Designing a minibinder against peptide deformylase

Let's begin with an arginine. It sits on a helix of the target, it carries a full positive charge, and several of our binder's side chains crowd around it. The target is bacterial peptide deformylase, the enzyme that trims the formyl group from newly made proteins. The binder is a small helical protein of 89 residues. Everything you hear today, structures and binding outcomes alike, comes out of a computer model; nothing has been measured at the bench.

Target sequence: MAALKIVELGEPVLRQQCRKVTVINKKIKKLLDGMRETMYRSNGVGLAAPQVGVSKRIVVVDVGKGVWELINPEIVFQEGEEMGVEGCLSIPGVAGEVNRAARVRVRALDRQGRQQVITAEGLGARALQHEIDHLDGILFIDRAVKIGRQES

Starting binder sequence: SKKERIKQKLIQAFDMLKYIYLQGMEELDEDLFKAIQKARKDFVKNPENQKEKLKQLERLLDIVAKKVGEDHEKVKELRKFLEEIKKEL

The two are predicted to dock like this:
Amino acid sequence: MAALKIVELGEPVLRQQCRKVTVINKKIKKLLDGMRETMYRSNGVGLAAPQVGVSKRIVVVDVGKGVWELINPEIVFQEGEEMGVEGCLSIPGVAGEVNRAARVRVRALDRQGRQQVITAEGLGARALQHEIDHLDGILFIDRAVKIGRQES
Amino acid sequence: SKKERIKQKLIQAFDMLKYIYLQGMEELDEDLFKAIQKARKDFVKNPENQKEKLKQLERLLDIVAKKVGEDHEKVKELRKFLEEIKKEL
């Protein structure tokens, strides 16, 4: 599967409210495949469809325990706070300290159109919140309390 | 509408400015970054006074351009973009 081109800060698609997926067809499944490949090749833990130029509510996340493919995700519960460091494939070379909910529950569809509910903590919770923000045109630098260079 | 189109272009211009700052500076100046971030946030909350926000963008770009170089390709690109917006206003 060929990797998709990652758009960078300044591209308008990163600031759009992404549209819900109403039909999960072969095009959407192929997009999911391309997003997974792009995330892995870039050593990322998550990727949102607007980062590859597609204004649809689709994210992929893998924090080391297998991939979550989320269509039309919604955070339905959040609890606690945790400060942590984030980076973004669309803003290379930059890291920021961002406060996130420590635990989240996300409802979404999988690639077969089945409802799934994911409860996550730590890096998983952070990644989900980060990627879902992209679907609303929110970047981590909008929330960061501190920014700096990512070394090496 | 024209007003909404210009609003989106100004938001894009703020992001282009952030990109130049974040990618072009060797050392990040948190005060300058926060100033750019605040200016964008204020405009998103209250998208009136588009002419005033364009002038603010020009001033911020001047500051960033002094730090990253006036000849920087992205600086020239953003200046051209702002001139096009100015003509629409």

That arginine is the target's R15. In the starting model, the binder's D15 forms a salt bridge with it and also touches the target's L9. The binder's K18 and R40 lie close to the same arginine, like charge near like charge, though K18 also pairs with the target's D142. Around this centre, the binder's Q12, Y19 and Q23 hydrogen-bond to the target's loops, while L22, L28 and F33 supply greasy contact. Each round makes one or two changes to the working design, the best so far, and a change is kept only if the prediction improves.

Round 1. The change is M25T, in the loop after the binder's first helix. The binder with M25T is predicted to match the working design, which stays as it is. Before and after, residue 25 uses its own backbone to hydrogen-bond with the target's R149. A backbone contact can survive a swap of side chain, which probably explains the tie.

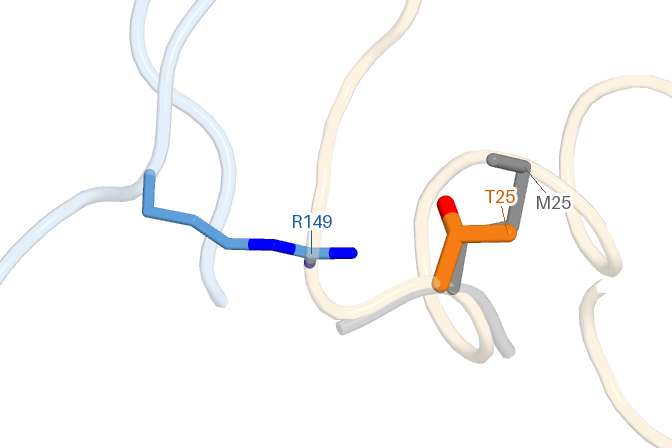
Close-up of M25T, with the old side chain in gray, the new one in orange and the target's R149 in blue. In every panel, a dashed line is a polar contact in that particular model; a bond that most other predictions lack is treated as absent in the text.

Round 2. Now Q23M, near the end of the binder's first helix. Carrying Q23M, the complex with the target is predicted to be less stable than with the working design, so Q23 stays. Q23's side chain hydrogen-bonds to the backbone of the target's P92 and rests against that proline. With M23 the model settles on no reliable arrangement, so there are no new contacts to read. Methionine is nearly as long but lacks the amide, and losing that polar group is a likely part of the cost.

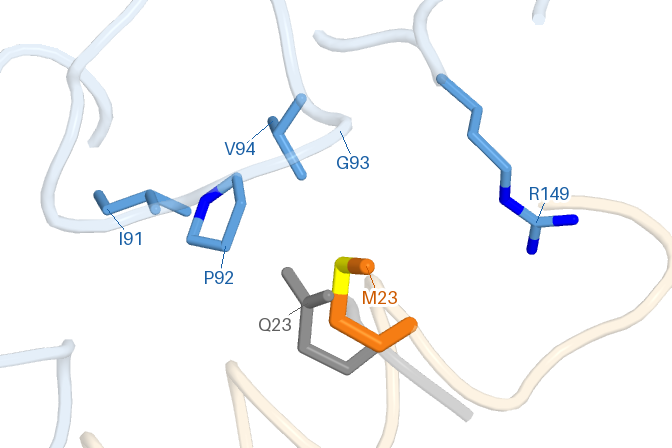
Close-up of Q23M, with the target's I91, P92, G93, V94 and R149.

Round 3. Two changes together on the first helix: D15F and Y19I. As a result of D15F and Y19I, affinity toward the target is predicted to be lost, and by a large margin; neither is kept. The binder's D15 gives up its salt bridge with the target's R15, and Y19 gives up a hydrogen bond to the target's E8 along with contact to E8 and L9. The model finds no dependable pose for the variant. Both replacements are nonpolar where the target offers charge, a plausible reason, but this round can't divide the blame.

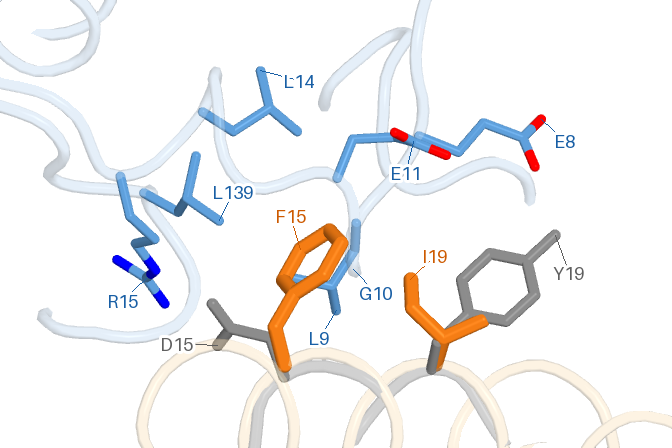
Close-up of D15F and Y19I, laid onto the earlier design's pose, with the target's E8, L9, G10, E11, L14, R15 and L139.

Round 4. E30M, at the start of the binder's second helix. The binder with E30M is predicted to match the working design, and E30 stays. E30 only grazes the target's K146 and I147, whereas M30 lies properly against I147. Perhaps the greasy contact gained is offset by giving up a negative charge near a lysine; the contacts alone don't settle it.

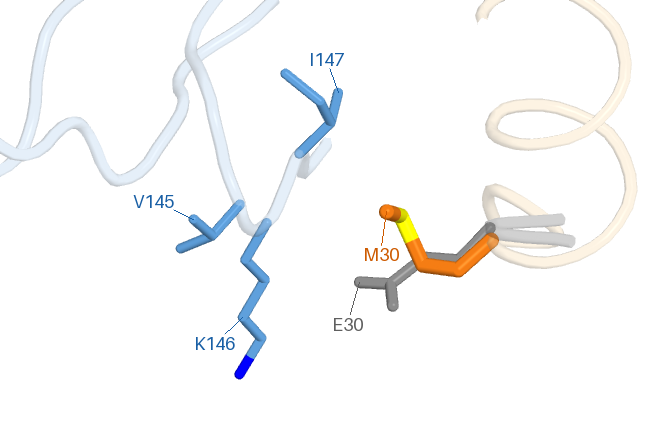
Close-up of E30M, with the target's V145, K146 and I147.

Round 5. Back to the arginine, with D15S. Carrying D15S, the complex is predicted to be far less stable than with the working design, and D15 stays. Serine is polar but small and uncharged, so it can't replace the salt bridge to the target's R15. Again the model gives no trustworthy pose. The missing charge is the likeliest reason, and this time no second change clouds the reading.

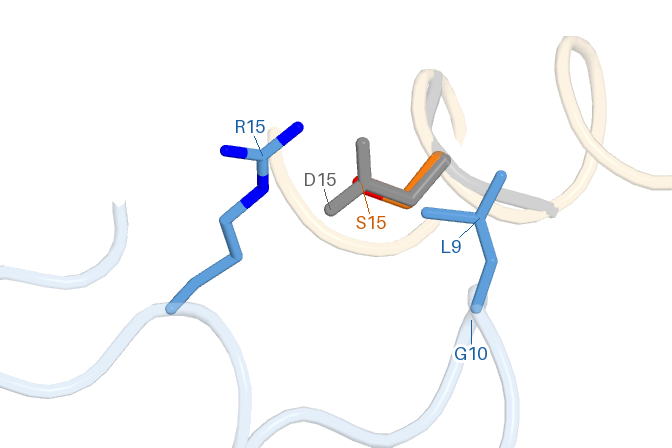
Close-up of D15S, laid onto the earlier design's pose, with the target's L9, G10 and R15.

Round 6. Q37R, on the binder's second helix. As a result of Q37R, affinity toward the target is predicted to be neither gained nor lost, so Q37 remains for now. Q37's side chain hydrogen-bonds to the backbone of the target's I141. R37 keeps that bond, adds one to the backbone of A144 and lies against D142. On paper this is a richer set of contacts, and they don't explain why the prediction holds level.

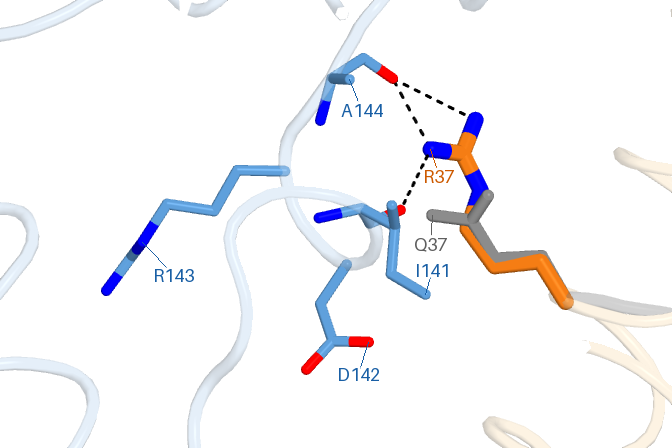
Close-up of Q37R, with the target's I141, D142, R143 and A144.

Round 7. The same Q37R, now paired with E30Q. The binder with E30Q and Q37R is predicted to outbind the working design, and both changes are carried forward. R37 makes the contacts we have just seen. Q30's side chain now hydrogen-bonds to the backbone of the target's I147, which E30 only grazed, and the binder's L22 gains contact with I141. Since Q37R alone came out level, the gain seems to need E30Q, either by itself or in partnership.

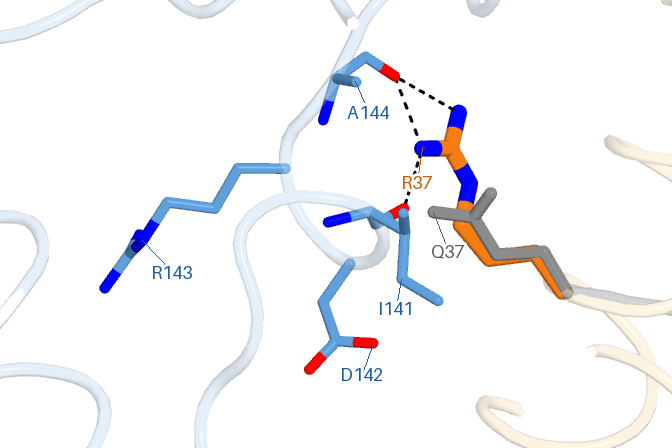
Close-up of Q37R, with the target's I141, D142, R143 and A144.

Round 8. Q30I tests that new glutamine. Carrying Q30I, the complex is predicted to be far less stable than with the working design, so Q30 stays. I30 has no steady contact with the target, and the hydrogen bond to I147's backbone is gone. Elsewhere, the binder's Y19 loses its contact with the target's E8. Isoleucine has no polar group to replace the amide, which fits the direction of the result, though hardly its full size.

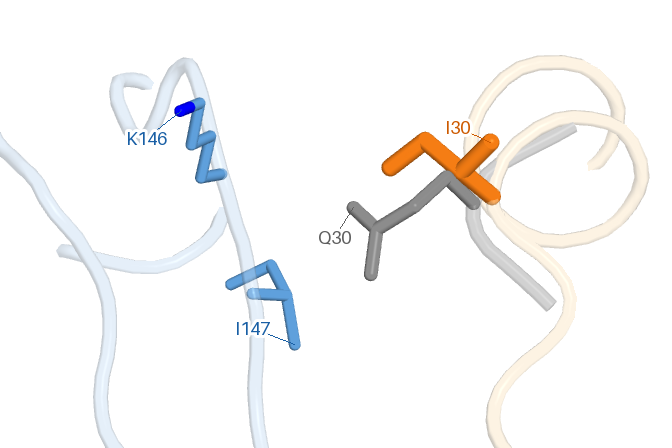
Close-up of Q30I, with the target's K146 and I147.

Round 9. Two changes near the first turn, G24D and L28V. As a result of G24D and L28V, affinity toward the target is predicted to be lost, and neither is kept. The binder's L28 sits against the target's I147 and G148; the shorter V28 makes only slight contact there and with R149. G24 had a faint contact with R149, and D24 has none that lasts. Less greasy contact from the smaller valine may contribute, but the two changes can't be separated.

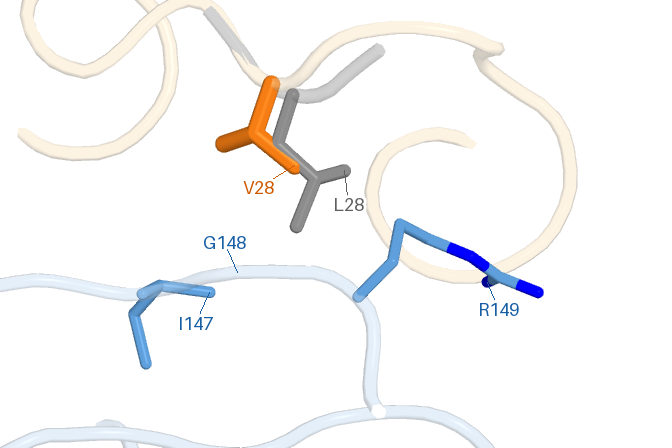
Close-up of L28V, with the target's I147, G148 and R149.

Round 10. D15E, which keeps the charge and lengthens the side chain. The binder with D15E is predicted to underperform the working design by a wide margin, and D15 stays. The salt bridge with the target's R15 is still there, as is the contact with that arginine. What disappears is the contact with the target's L9. So negative charge alone doesn't appear to be enough, and the extra length probably suits this spot poorly.

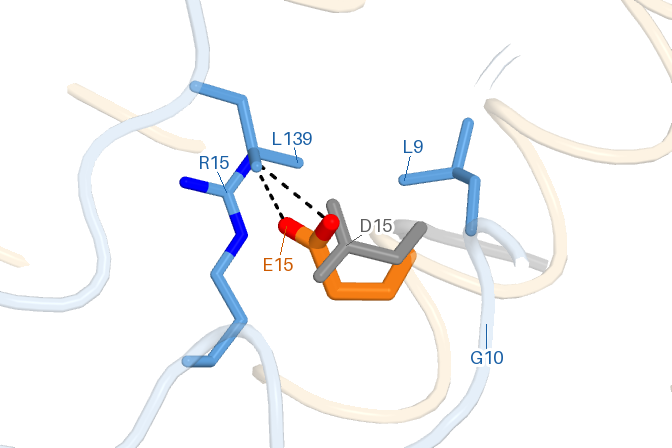
Close-up of D15E, with the target's L9, G10, R15 and L139.

Round 11. L28R, in the loop. Carrying L28R, the complex is predicted to be less stable than with the working design, so L28 stays. Its contact with the target's I147 and G148 thins to a light brush against those residues and R149. The binder's L22 also loses its backbone hydrogen bond to R149. A charged side chain replaces a greasy one, beside a target arginine of the same charge, which is a reasonable explanation.

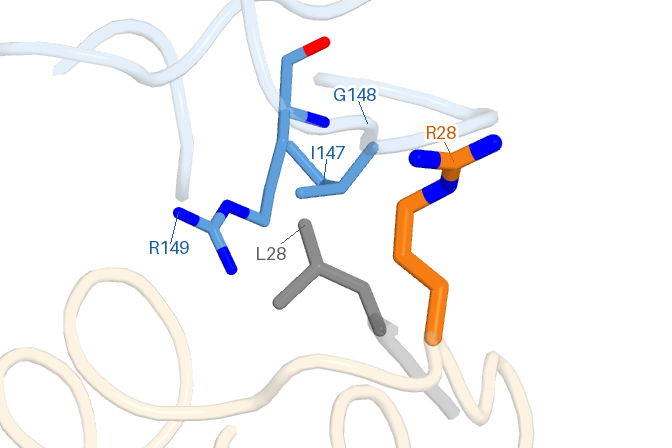
Close-up of L28R, with the target's I147, G148 and R149.

Round 12. D15G removes the side chain altogether. As a result of D15G, affinity toward the target is predicted to be lost, again heavily, and D15 stays. With no side chain at 15 there is nothing to pair with the target's R15 or touch L9, and the model offers no reliable pose. The absent charge is the simplest explanation.

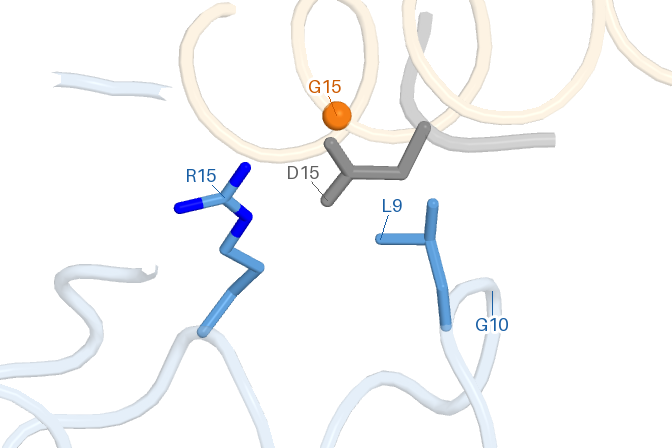
Close-up of D15G, laid onto the earlier design's pose, with the target's L9, G10 and R15.

Round 13. Q23F puts an aromatic ring beside the target's P92. The binder with Q23F is predicted to underperform the working design, and Q23 stays. F23 covers the target's I91, P92 and V94, yet Q23's hydrogen bond to P92's backbone is gone. Further off, the binder's I11, E26 and R40 gain contacts, while Y19 loses its hold on the target's E8 and L22 its contact with I141. The added greasy surface apparently doesn't repay the polar contacts given up.

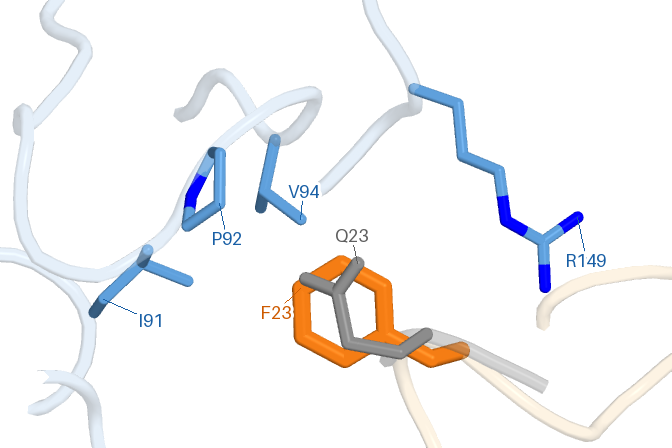
Close-up of Q23F, with the target's I91, P92, V94 and R149.

Round 14. R40Y, on the second helix, facing the target's R15. Carrying R40Y, the complex is predicted to be far more stable than with the working design, and Y40 is carried forward. R40 lay against R15 with like charge facing like. Y40 still lies against it, but now hydrogen-bonds to it. The binder's I11 also reaches R15, and K41 hydrogen-bonds to D142's backbone, while K18 loses its salt bridge with D142. Replacing a repelling charge with a neutral aromatic ring is the likely heart of it.

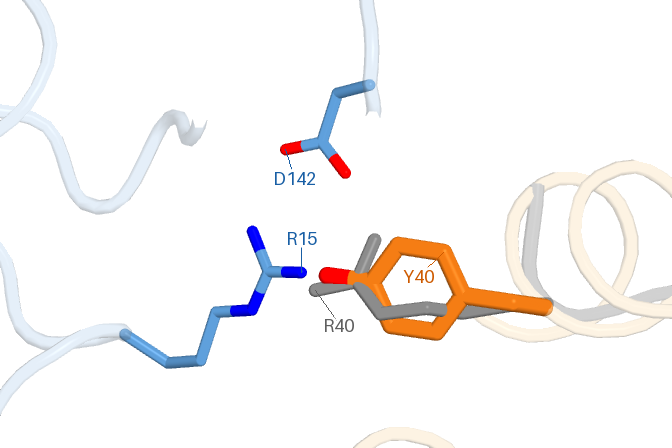
Close-up of R40Y, with the target's R15 and D142.

Round 15. E58Y, on the binder's third helix. As a result of E58Y, affinity toward the target is predicted to be neither gained nor lost, and E58 stays. Neither side chain has a steady contact with the target, so a level result is no surprise.

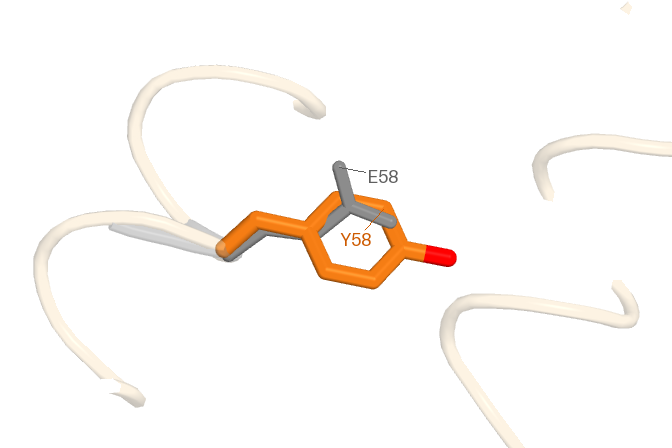
Close-up of E58Y, where no target residue is close enough to be drawn.

Round 16. Y21F, on the first helix, which removes a single hydroxyl. The binder with Y21F is predicted to outbind the working design, and F21 is carried forward. The contacts hardly account for it: Y21 skims the target's R149, and F21 skims R149 and I147. A less polar ring may sit more comfortably near I147, but that is a tentative reading.

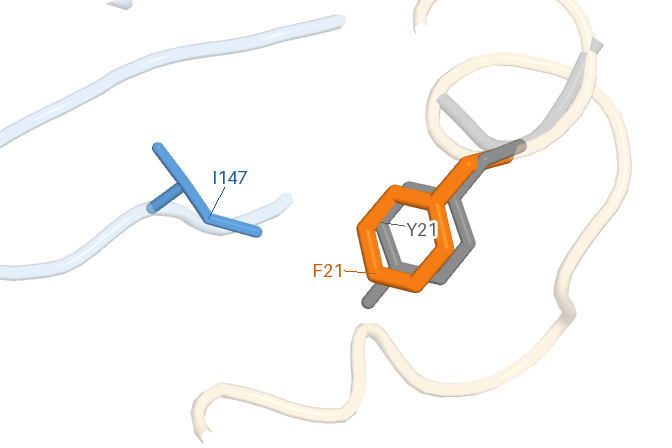
Close-up of Y21F, with the target's I147.

Round 17. Q12E, early on the first helix. Carrying Q12E, the complex is predicted to be less stable than with the working design, so Q12 stays. Q12's side chain hydrogen-bonds to the backbone of the target's G10 and rests on P12. E12 keeps the proline but loses the hydrogen bond. Trading a neutral amide for a negative charge probably costs that bond.

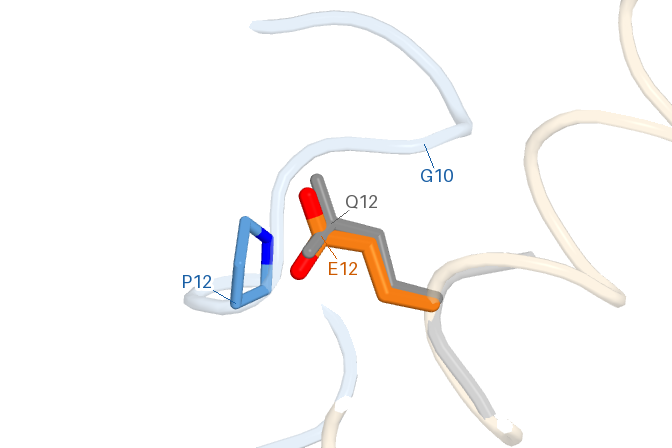
Close-up of Q12E, with the target's G10 and P12.

Round 18. Q12R together with K34N. As a result of Q12R and K34N, affinity toward the target is predicted to be lost, and neither is kept. R12 retains both the hydrogen bond to G10's backbone and the contact with P12. N34 loses K34's faint contact with the target's V145, and the binder's I11 no longer reaches R15. That last loss may matter, but the contacts don't say which change is responsible.

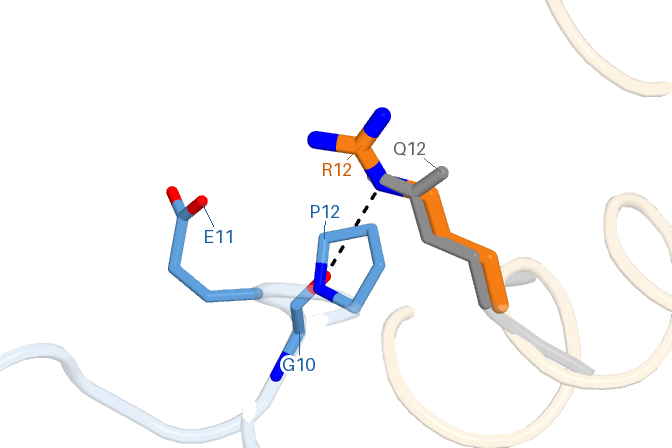
Close-up of Q12R, with the target's G10, E11 and P12.

So the best design overall is the one from round 16, carrying Y21F, E30Q, Q37R and R40Y. It is predicted to bind far better than the starting design.

Final binder sequence: SKKERIKQKLIQAFDMLKYIFLQGMEELDQDLFKAIRKAYKDFVKNPENQKEKLKQLERLLDIVAKKVGEDHEKVKELRKFLEEIKKEL

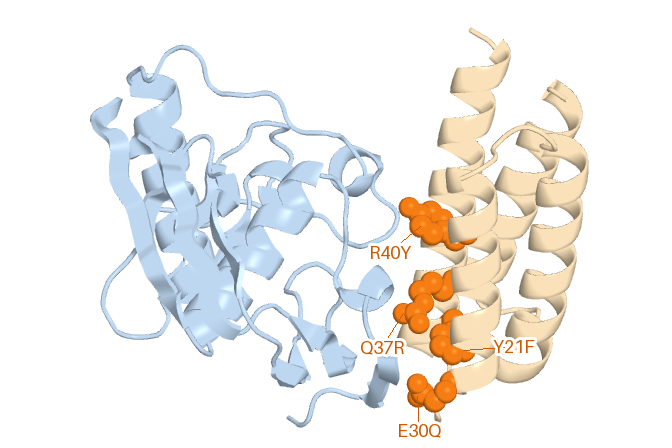
The whole final complex, with the target in pale blue, the binder in pale orange and the side chains that differ from the start as orange spheres.

What does this target want from a binder? Above all, the predictions favor a good answer to the target's R15. At binder position 15 that means aspartate: serine, glycine and even glutamate all fall far behind, and phenylalanine does too, though it was tried alongside Y19I. At position 40 they favor tyrosine, a neutral ring that can hydrogen-bond, over another positive charge.

Next come the side chains that reach the target's backbone. Glutamine is favored at 23, where methionine and phenylalanine both lose ground, and at 12, where glutamate does worse and arginine does worse in company with K34N. At 30, glutamine is strongly favored over isoleucine; its advantage over glutamate was seen only with Q37R present. Arginine at 37 is acceptable, but earned nothing alone.

Leucine is the favored choice at 28, against the target's I147 and G148. Arginine weakens the prediction there, and valine did so alongside G24D. Phenylalanine is favored over tyrosine at 21, for reasons the contacts leave open. Position 25 tolerates a new side chain because its backbone does the work, and position 58 lies out of reach. The binder's Y19, L22 and F33 also make contacts, but no change tested any of them alone, so keeping them is caution, not a lesson.

What to avoid, on these predictions, is positive charge facing R15 from position 40, greasy replacements where a glutamine holds the target's backbone, and any substitute for the aspartate at 15.